The target is a HIRAN domain-containing protein from Microbacteriaceae.

Target sequence: MVKVETVDYSQLRVRDLTHLPAKRLRIRGSYAYLTSNSREMYGATEYLLIREPRNRHDASAIAIYGRQRKVGYVSAAKAASMAPLLDEFTDCDGFVVKGASTSDTSIRLWVDLPSLPELRAYVKRNT

Starting nanobody (each chain numbered sequentially): QVQLQESGGGLVQAGGSLRLSCAASGNTRNIFGMGWYRQAPGKEREFVAAIIGDGSTNYADSVKGRFTISRDNAKNTVYLQMNSLKPEDTAVYYCASTLSDYWGQGTQVTVSS

Modelled complex:
């Protein structure tokens, strides 16, 4: 049984981060949201990051969506450092990043997250 | 409101080629990437190829080396060049945005042996 949590992309203001230097990190918790076949449908190339400041387990939580369906989270450690920087932007609801999988037969999904120095510089230039 | 319209499907013999087109119209400001998905009878819809906002491409393993995705930004149109077609490529091919849930109506591709 997998969870289905969705977001209506048409109502979001999004900021494109795909051009920033990035590190590829594994999406956490994807087992709760995907089977291997669902990976092909929900986010093989681009993902949307959405902050969840009211997440009862982690106020720094950053949810990851593929094709408007949640596919997991940024790791808690990375989210703790990224969330304050993303929160500096008051003009958007989400952030676009690149992603990939390591195999067509795996639910392992990867997301390219900007390195902290690059994200810090980007925030300074754009706020 | 975004509309996606596929074209270019048809019947082709194995080993042949087809070029699919997907034109996007309407409010396209939040379309960063577009891709192709396919569904054969009795099977789940599966990813084929995508091209995203920075021009990066990605392909399913089953089509790498045979299919090429490309984009014409001036026309808001994405193309899928399909070469060396096999009977197992027979499916309805759907164009879709990569981030949102906008889908075309689909175009049939039939590859005869």
């Amino acid at each position: 049984m997998v969870k289905v949590e969705t977001v209506d992309y048409s109502q979001l203001r999004v900021r494109d981060l795909t051009h920033l230097p990035a590190k590829r990190l594994r999406i956490r918790g994807s087992y709760a949201y995907l089977t291997s076949n669902s990976r092909e449908m929900y986010g093989a190339t681009e993902y949307l990051l959405i902050r969840e400041p009211r997440n009862r387990h982690d106020a720094s939580a950053i949810a990851i969506y593929g094709r408007q369906r949640k596919v997991g989270y940024v790791s808690a450690a990375k989210a703790a450092s990224m969330a304050p920087l993303l929160d500096e932007f008051t003009d958007c609801d989400g952030f676009v990043v690149k992603g990939a999988s390591t195999s067509d037969t795996s639910i392992r999904l990867w997301v390219d997250l900007p390195s902290l120095p690059e994200l810090r510089a980007y925030v300074k230039r754009n706020t | 409101q975004v509309q996606l319209q596929e074209s270019g499907g048809g019947l082709v013999q194995a080993g042949g080629s087809l070029r699919l087109s997907c034109a996007a119209s309407g409010n396209t400001r939040n379309i960063f990437g577009m891709g192709w998905y396919r569904q054969a009878p009795g099977k789940e819809r599966e990813f084929v190829a995508a091209i995203i906002g920075d021009g990066s491409t990605n392909y399913a393993d089953s089509v790498k080396g045979r299919f090429t995705i490309s984009r014409d930004n001036a026309k808001n149109t994405v193309y899928l060049q399909m070469n060396s077609l096999k009977p197992e490529d027979t499916a309805v091919y759907y164009c879709a945005s990569t981030l949102s849930d906008y889908w075309g109506q689909g175009t049939q591709v039939t590859v005869s042996s």

All structures and binding outcomes here are computed predictions, not measurements.

## Variant 1: L99A

In the starting design, our reference, CDR3 residue L99 packs against target Y9, E46, Y47 and V96, and hydrogen-bonds backbone to backbone with Q68. What does L99A do?

Prediction: Binding is reduced in silico, and no reliable pose emerges. Alanine is probably too short to fill this largely hydrophobic site.

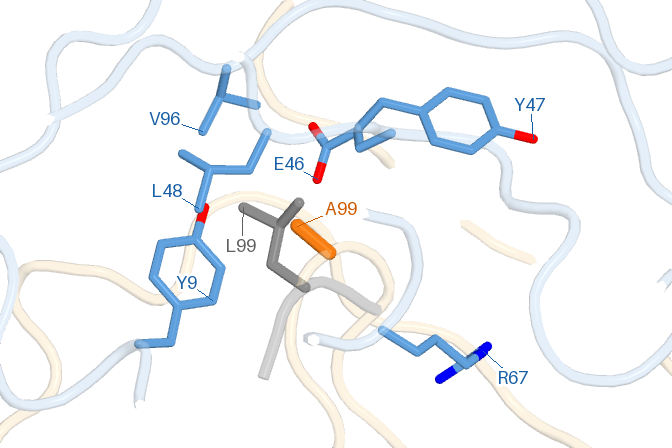
L99A near target Y9, E46, Y47 and V96, with the old side chain gray, the new one orange and target residues blue. The close-ups each come from a single predicted structure, whose polar contacts are dashed; some don't hold up in repeat predictions, and the text doesn't count them.

## Variant 2: N30P+D54N+T98N

N30 (CDR1) hydrogen-bonds to target Y9 and L12, D54 (CDR2) forms a salt bridge with target K98, and T98 (CDR3) hydrogen-bonds to target E46. How does N30P+D54N+T98N compare?

Prediction: It scores below the reference, with an uncertain pose. Proline removes hydrogen-bond donors and N54 lacks the charge for a salt bridge, but the effects cannot be separated.

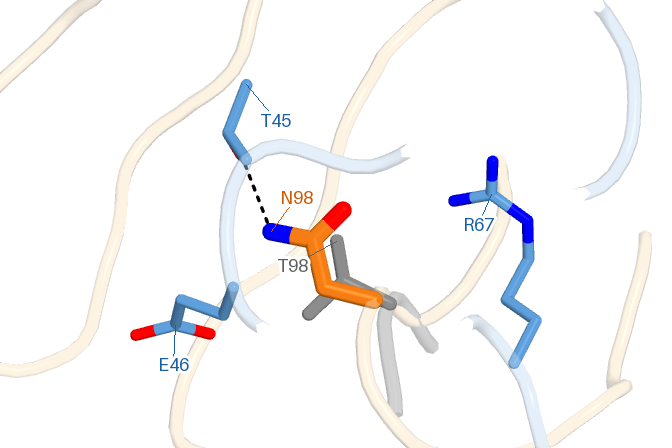
T98N beside target T45, E46 and R67.

## Variant 3: L99W

L99W puts a large aromatic side chain where leucine meets target Y9, E46, Y47 and V96. What follows?

Prediction: The variant underperforms badly in silico and has no dependable pose. Together with L99A, this suggests a site of limited size that needs filling.

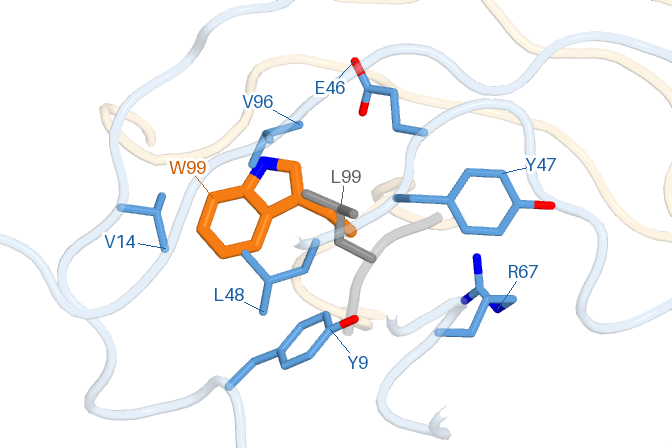
L99W among target Y9, V14, Y47 and V96.

## Variant 4: D54Q+S97Q+L99A

D54 pairs with target K98, the backbone of S97 (CDR3) hydrogen-bonds to target R67, and L99 occupies the site by target Y9. What is the effect of D54Q+S97Q+L99A?

Prediction: The predicted effect is strongly negative, and the binder cannot be placed reliably. L99A is already unfavorable alone; the lost charge or the bulkier Q97 may add to the cost.

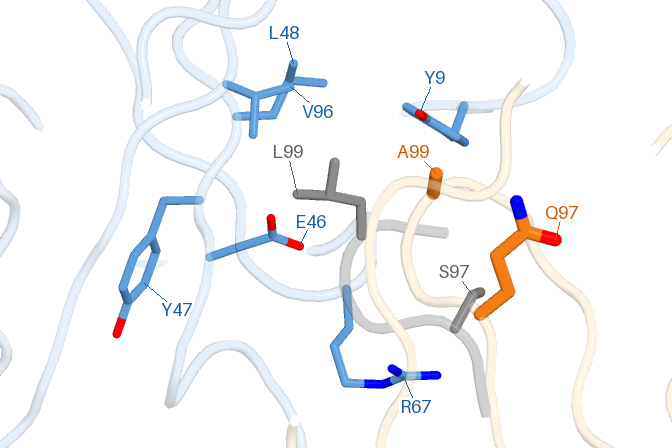
L99A and S97Q, overlaid on the earlier design's pose, near target Y9, E46 and R67.

## Variant 5: R29H+I52N+Y102Q

R29 (CDR1) grazes target L12, and Y102 (CDR3) grazes target S10 and R67. I52 (CDR2) packs against target T45, E46 and K98. Where does R29H+I52N+Y102Q rank?

Prediction: It scores far above the reference and replaces it. N52 hydrogen-bonds to target T45 and rests against E46, while H29 and Q102 make no lasting contact. Asparagine plausibly suits this polar patch, though this variant cannot apportion the credit.

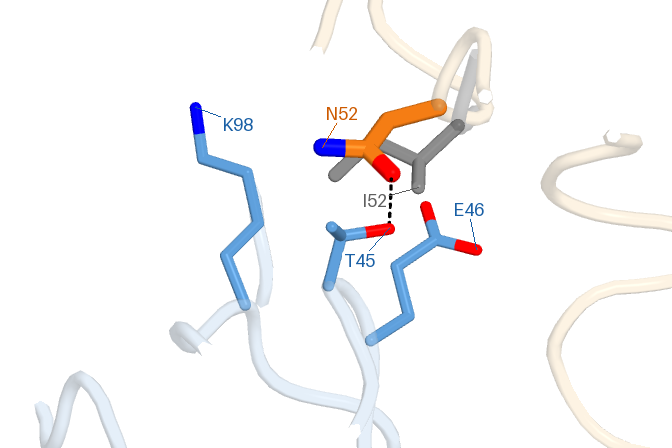
I52N beside target T45, E46 and K98.

## Variant 6: T98S

Binder T98 hydrogen-bonds to target E46. T98S keeps the hydroxyl and removes a methyl group. Does that matter?

Prediction: Predicted binding is improved, and T98S joins the reference. Serine keeps the hydrogen bond, packs against target E46 and adds a backbone-to-backbone bond with R67. Losing the branch may let the loop settle closer. Elsewhere, binder N27 gains a hydrogen bond to target S10.

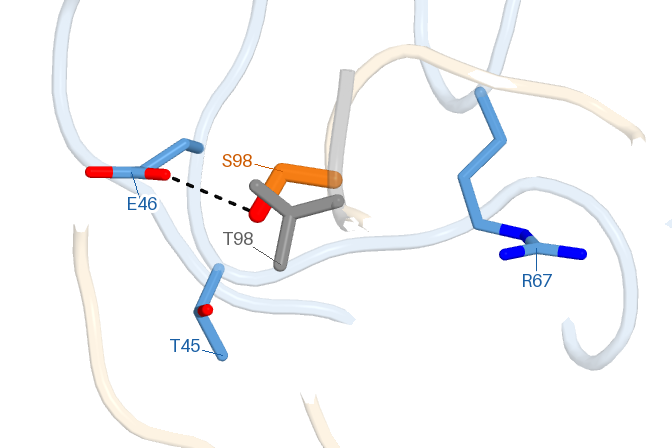
T98S beside target T45, E46 and R67.

## Variant 7: F32L

F32 (CDR1) lies against target V14, D16 and V96. How does F32L, hydrophobic but not aromatic, fare?

Prediction: It falls far below the reference. Leucine touches only target V96, and binder N30 loses its hydrogen bond to target L12. The broad ring probably spans a surface that leucine cannot cover.

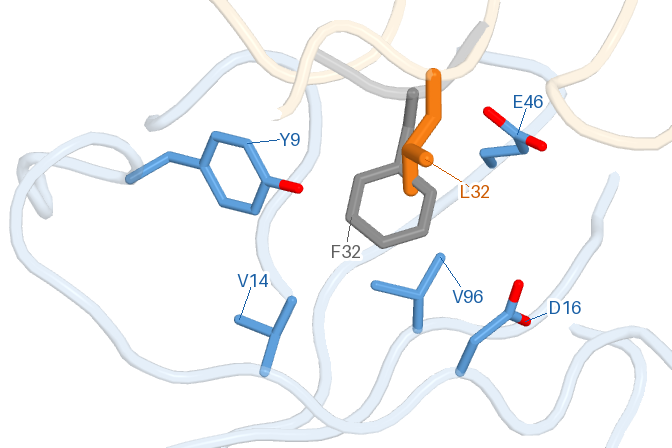
F32L near target V14, D16 and V96.

## Variant 8: L99I

In the current reference, L99 packs against target Y9 and shares a backbone hydrogen bond with Q68. L99I moves the side chain's branch point. What happens?

Prediction: Predicted binding is greatly reduced. Isoleucine touches target Y9, E46, Y47 and V96, but the Q68 bond disappears. Branching next to the backbone may distort the loop, so shape seems to matter as well as size.

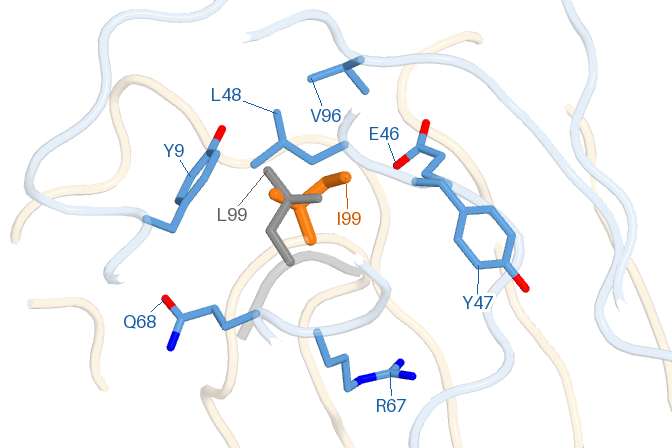
L99I among target Y9, Y47, Q68 and V96.

## Variant 9: D101F

D101 (CDR3) rests against target Q68, and in the starting design it also formed a salt bridge with R67. What does D101F do?

Prediction: The variant underperforms in silico. Phenylalanine packs against target R67 and leaves Q68. An acid probably complements the nearby arginine better, even without a steady salt bridge.

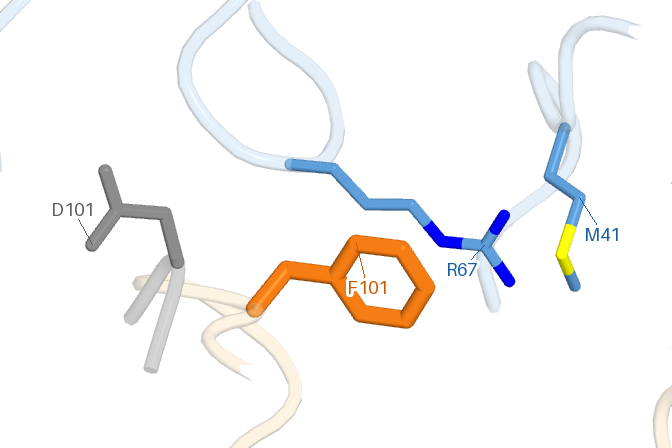
D101F near target M41 and R67, with the old binder overlaid on the new pose.

## Variant 10: G33R

The backbone of G33 (CDR1) hydrogen-bonds to target E46. How does G33R, which brings a positive charge near that acid, compare?

Prediction: It scores far below the reference, with no trustworthy pose. The backbone's close approach probably leaves no room for arginine, whatever its charge.

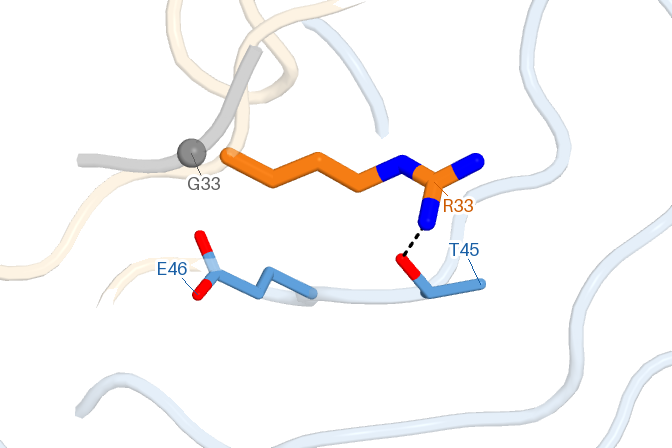
G33R beside target T45 and E46.

## Variant 11: N30M+F32L+L99Y

N30 hydrogen-bonds to the backbone of target Y9 and L12, F32 covers target V14, D16 and V96, and L99 contacts target Y9 and Q68. What is expected of N30M+F32L+L99Y?

Prediction: Computed binding drops sharply, and the pose is unresolved. F32L is costly alone. Methionine lacks asparagine's amide and tyrosine may crowd the leucine site, but neither is isolated here.

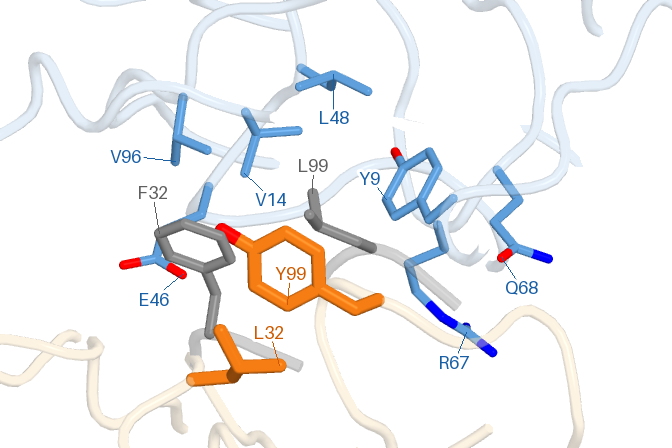
L99Y and F32L near target Y9, V14, E46 and V96.

## Variant 12: N52I

N52 hydrogen-bonds to target T45 and rests against E46. N52I restores the starting residue. What is the result?

Prediction: The predicted effect is large and negative. Isoleucine packs against target T45, E46 and K98 but cannot make the hydrogen bond. This single reversal suggests that N52 contributed substantially to variant 5's gain.

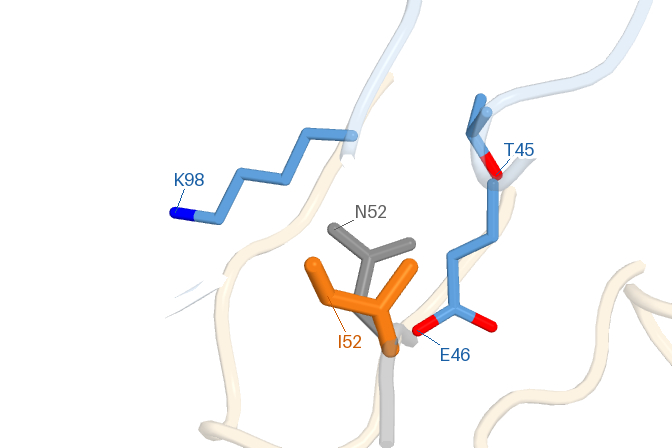
N52I beside target T45, E46 and K98.

## Variant 13: G33S

G33S adds a small polar side chain where the binder's backbone bonds to target E46. How does it rank?

Prediction: It ranks far below the reference and yields no reliable pose. Since serine and arginine both fare poorly, the position probably needs glycine's tiny size or its backbone freedom.

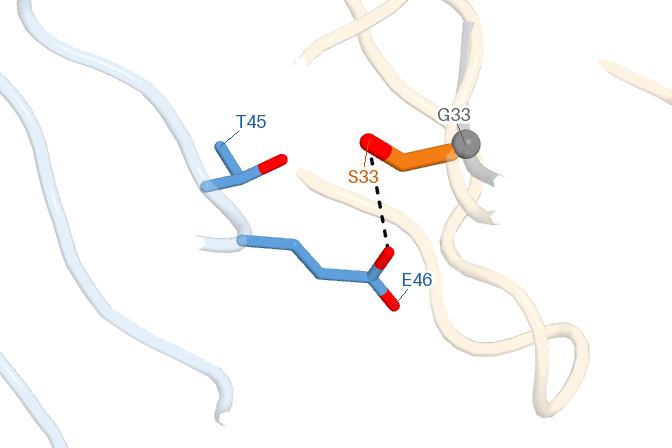
G33S beside target T45 and E46.

## Variant 14: N52Y+S98N+S100V

N52 hydrogen-bonds to target T45, S98 to target E46 and the R67 backbone, and S100 (CDR3) touches target Y9. What does N52Y+S98N+S100V do?

Prediction: Predicted binding is reduced. Y52 packs against target T45, E46 and K98 without a hydrogen bond. N98 bonds to target T45 and E46 but loses the R67 backbone link, while V100 stays on Y9. Either lost bond could contribute.

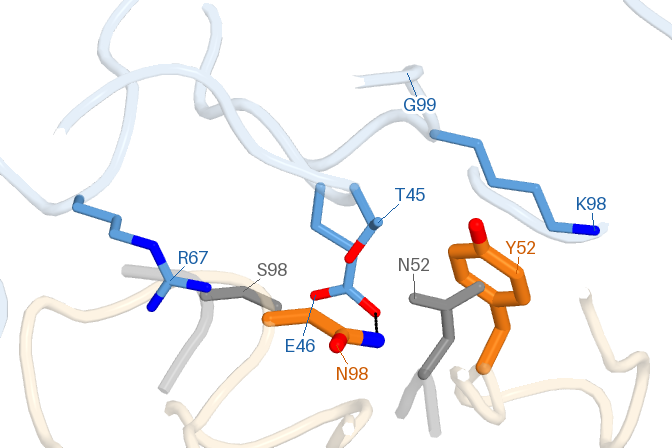
S98N and N52Y near target T45, E46, R67 and K98.

## Variant 15: A50G

The methyl group of A50 (CDR2) sits against target T45. What is the effect of A50G?

Prediction: The variant underperforms by a wide margin in silico. Glycine makes no lasting target contact. It probably leaves a gap beside T45 and may also loosen the binder's strand.

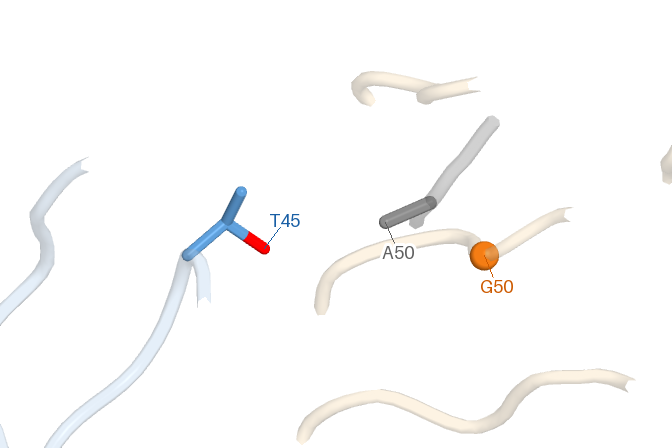
A50G beside target T45.

## Variant 16: S100R

S100 touches target Y9. How does S100R, with its long, charged side chain, compare?

Prediction: It outperforms the reference in silico and takes its place. Arginine also packs against Y9, while binder F32 and L99 gain contact with target E46. A longer chain may cover the tyrosine ring better, but the contacts do not clearly explain the gain.

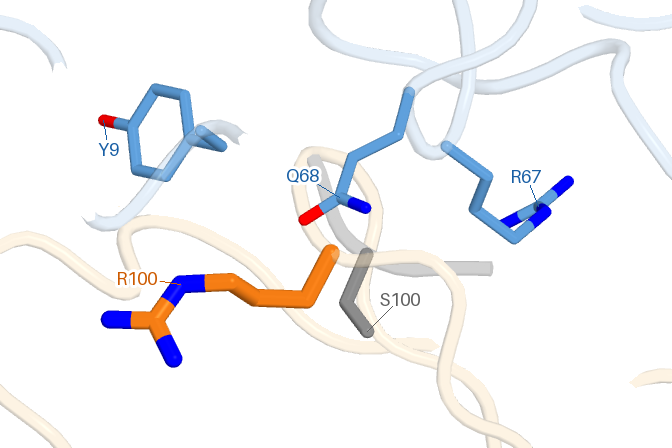
S100R near target Y9, R67 and Q68.

## Variant 17: F32Y+N52K+L99Q

F32 now packs against target D16, E46 and V96, N52 bonds to target T45, and L99 contacts target Y9, E46, Y47 and V96. How does F32Y+N52K+L99Q fare?

Prediction: Predicted binding is much reduced, and the pose is uncertain. Polar groups enter hydrophobic contacts, and lysine may be repelled by target K98, but no single mutation can be blamed.

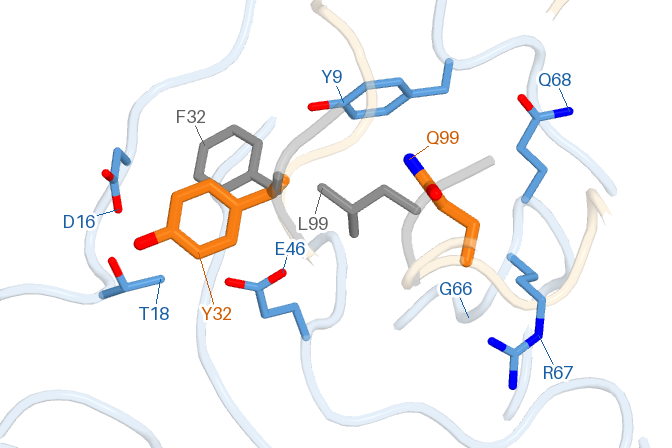
L99Q and F32Y, overlaid on the earlier design's pose, near target Y9, D16 and E46.

## What the predictions favor

The best design is variant 16, carrying R29H+I52N+T98S+S100R+Y102Q. It scores far above the start, and its interface is modelled with confidence.

Final sequence: QVQLQESGGGLVQAGGSLRLSCAASGNTHNIFGMGWYRQAPGKEREFVAAINGDGSTNYADSVKGRFTISRDNAKNTVYLQMNSLKPEDTAVYYCASSLRDQWGQGTQVTVSS

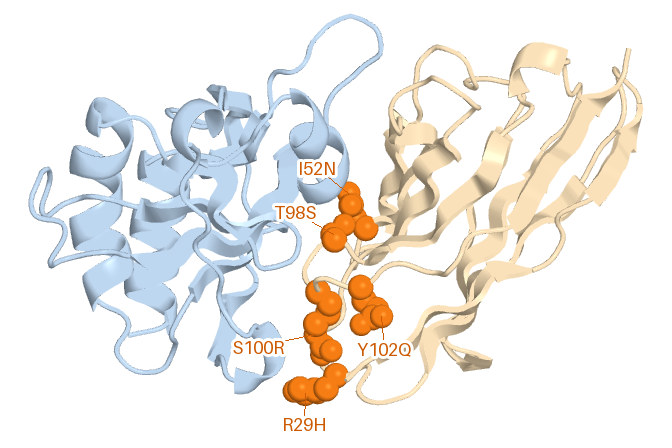
The final complex, with the target pale blue, the binder pale orange and side chains that differ from the start as orange spheres.

Around target T45 and E46, the predictions favor small, closely fitting binder residues: glycine at 33, alanine at 50, a hydrogen-bonding asparagine at 52, and serine at 98, whose backbone pairs with target R67.

The surface around target Y9 and V96 favors specific hydrophobic shapes: phenylalanine at binder position 32 and leucine at 99. Arginine outperforms serine at 100, beside target Y9, and aspartate outperforms phenylalanine at 101, near target R67 and Q68.

Binder N30, against target Y9, and D54, paired with target K98, also contribute contacts, though neither is tested alone. Untested framework residues Y37, R45, F47 and W103 cover target M41, T45 and R67.

The predictions argue against adding a side chain at binder position 33, removing the methyl at 50 or the ring at 32, placing a hydrophobic residue at 52, and shrinking, enlarging or rebranching L99.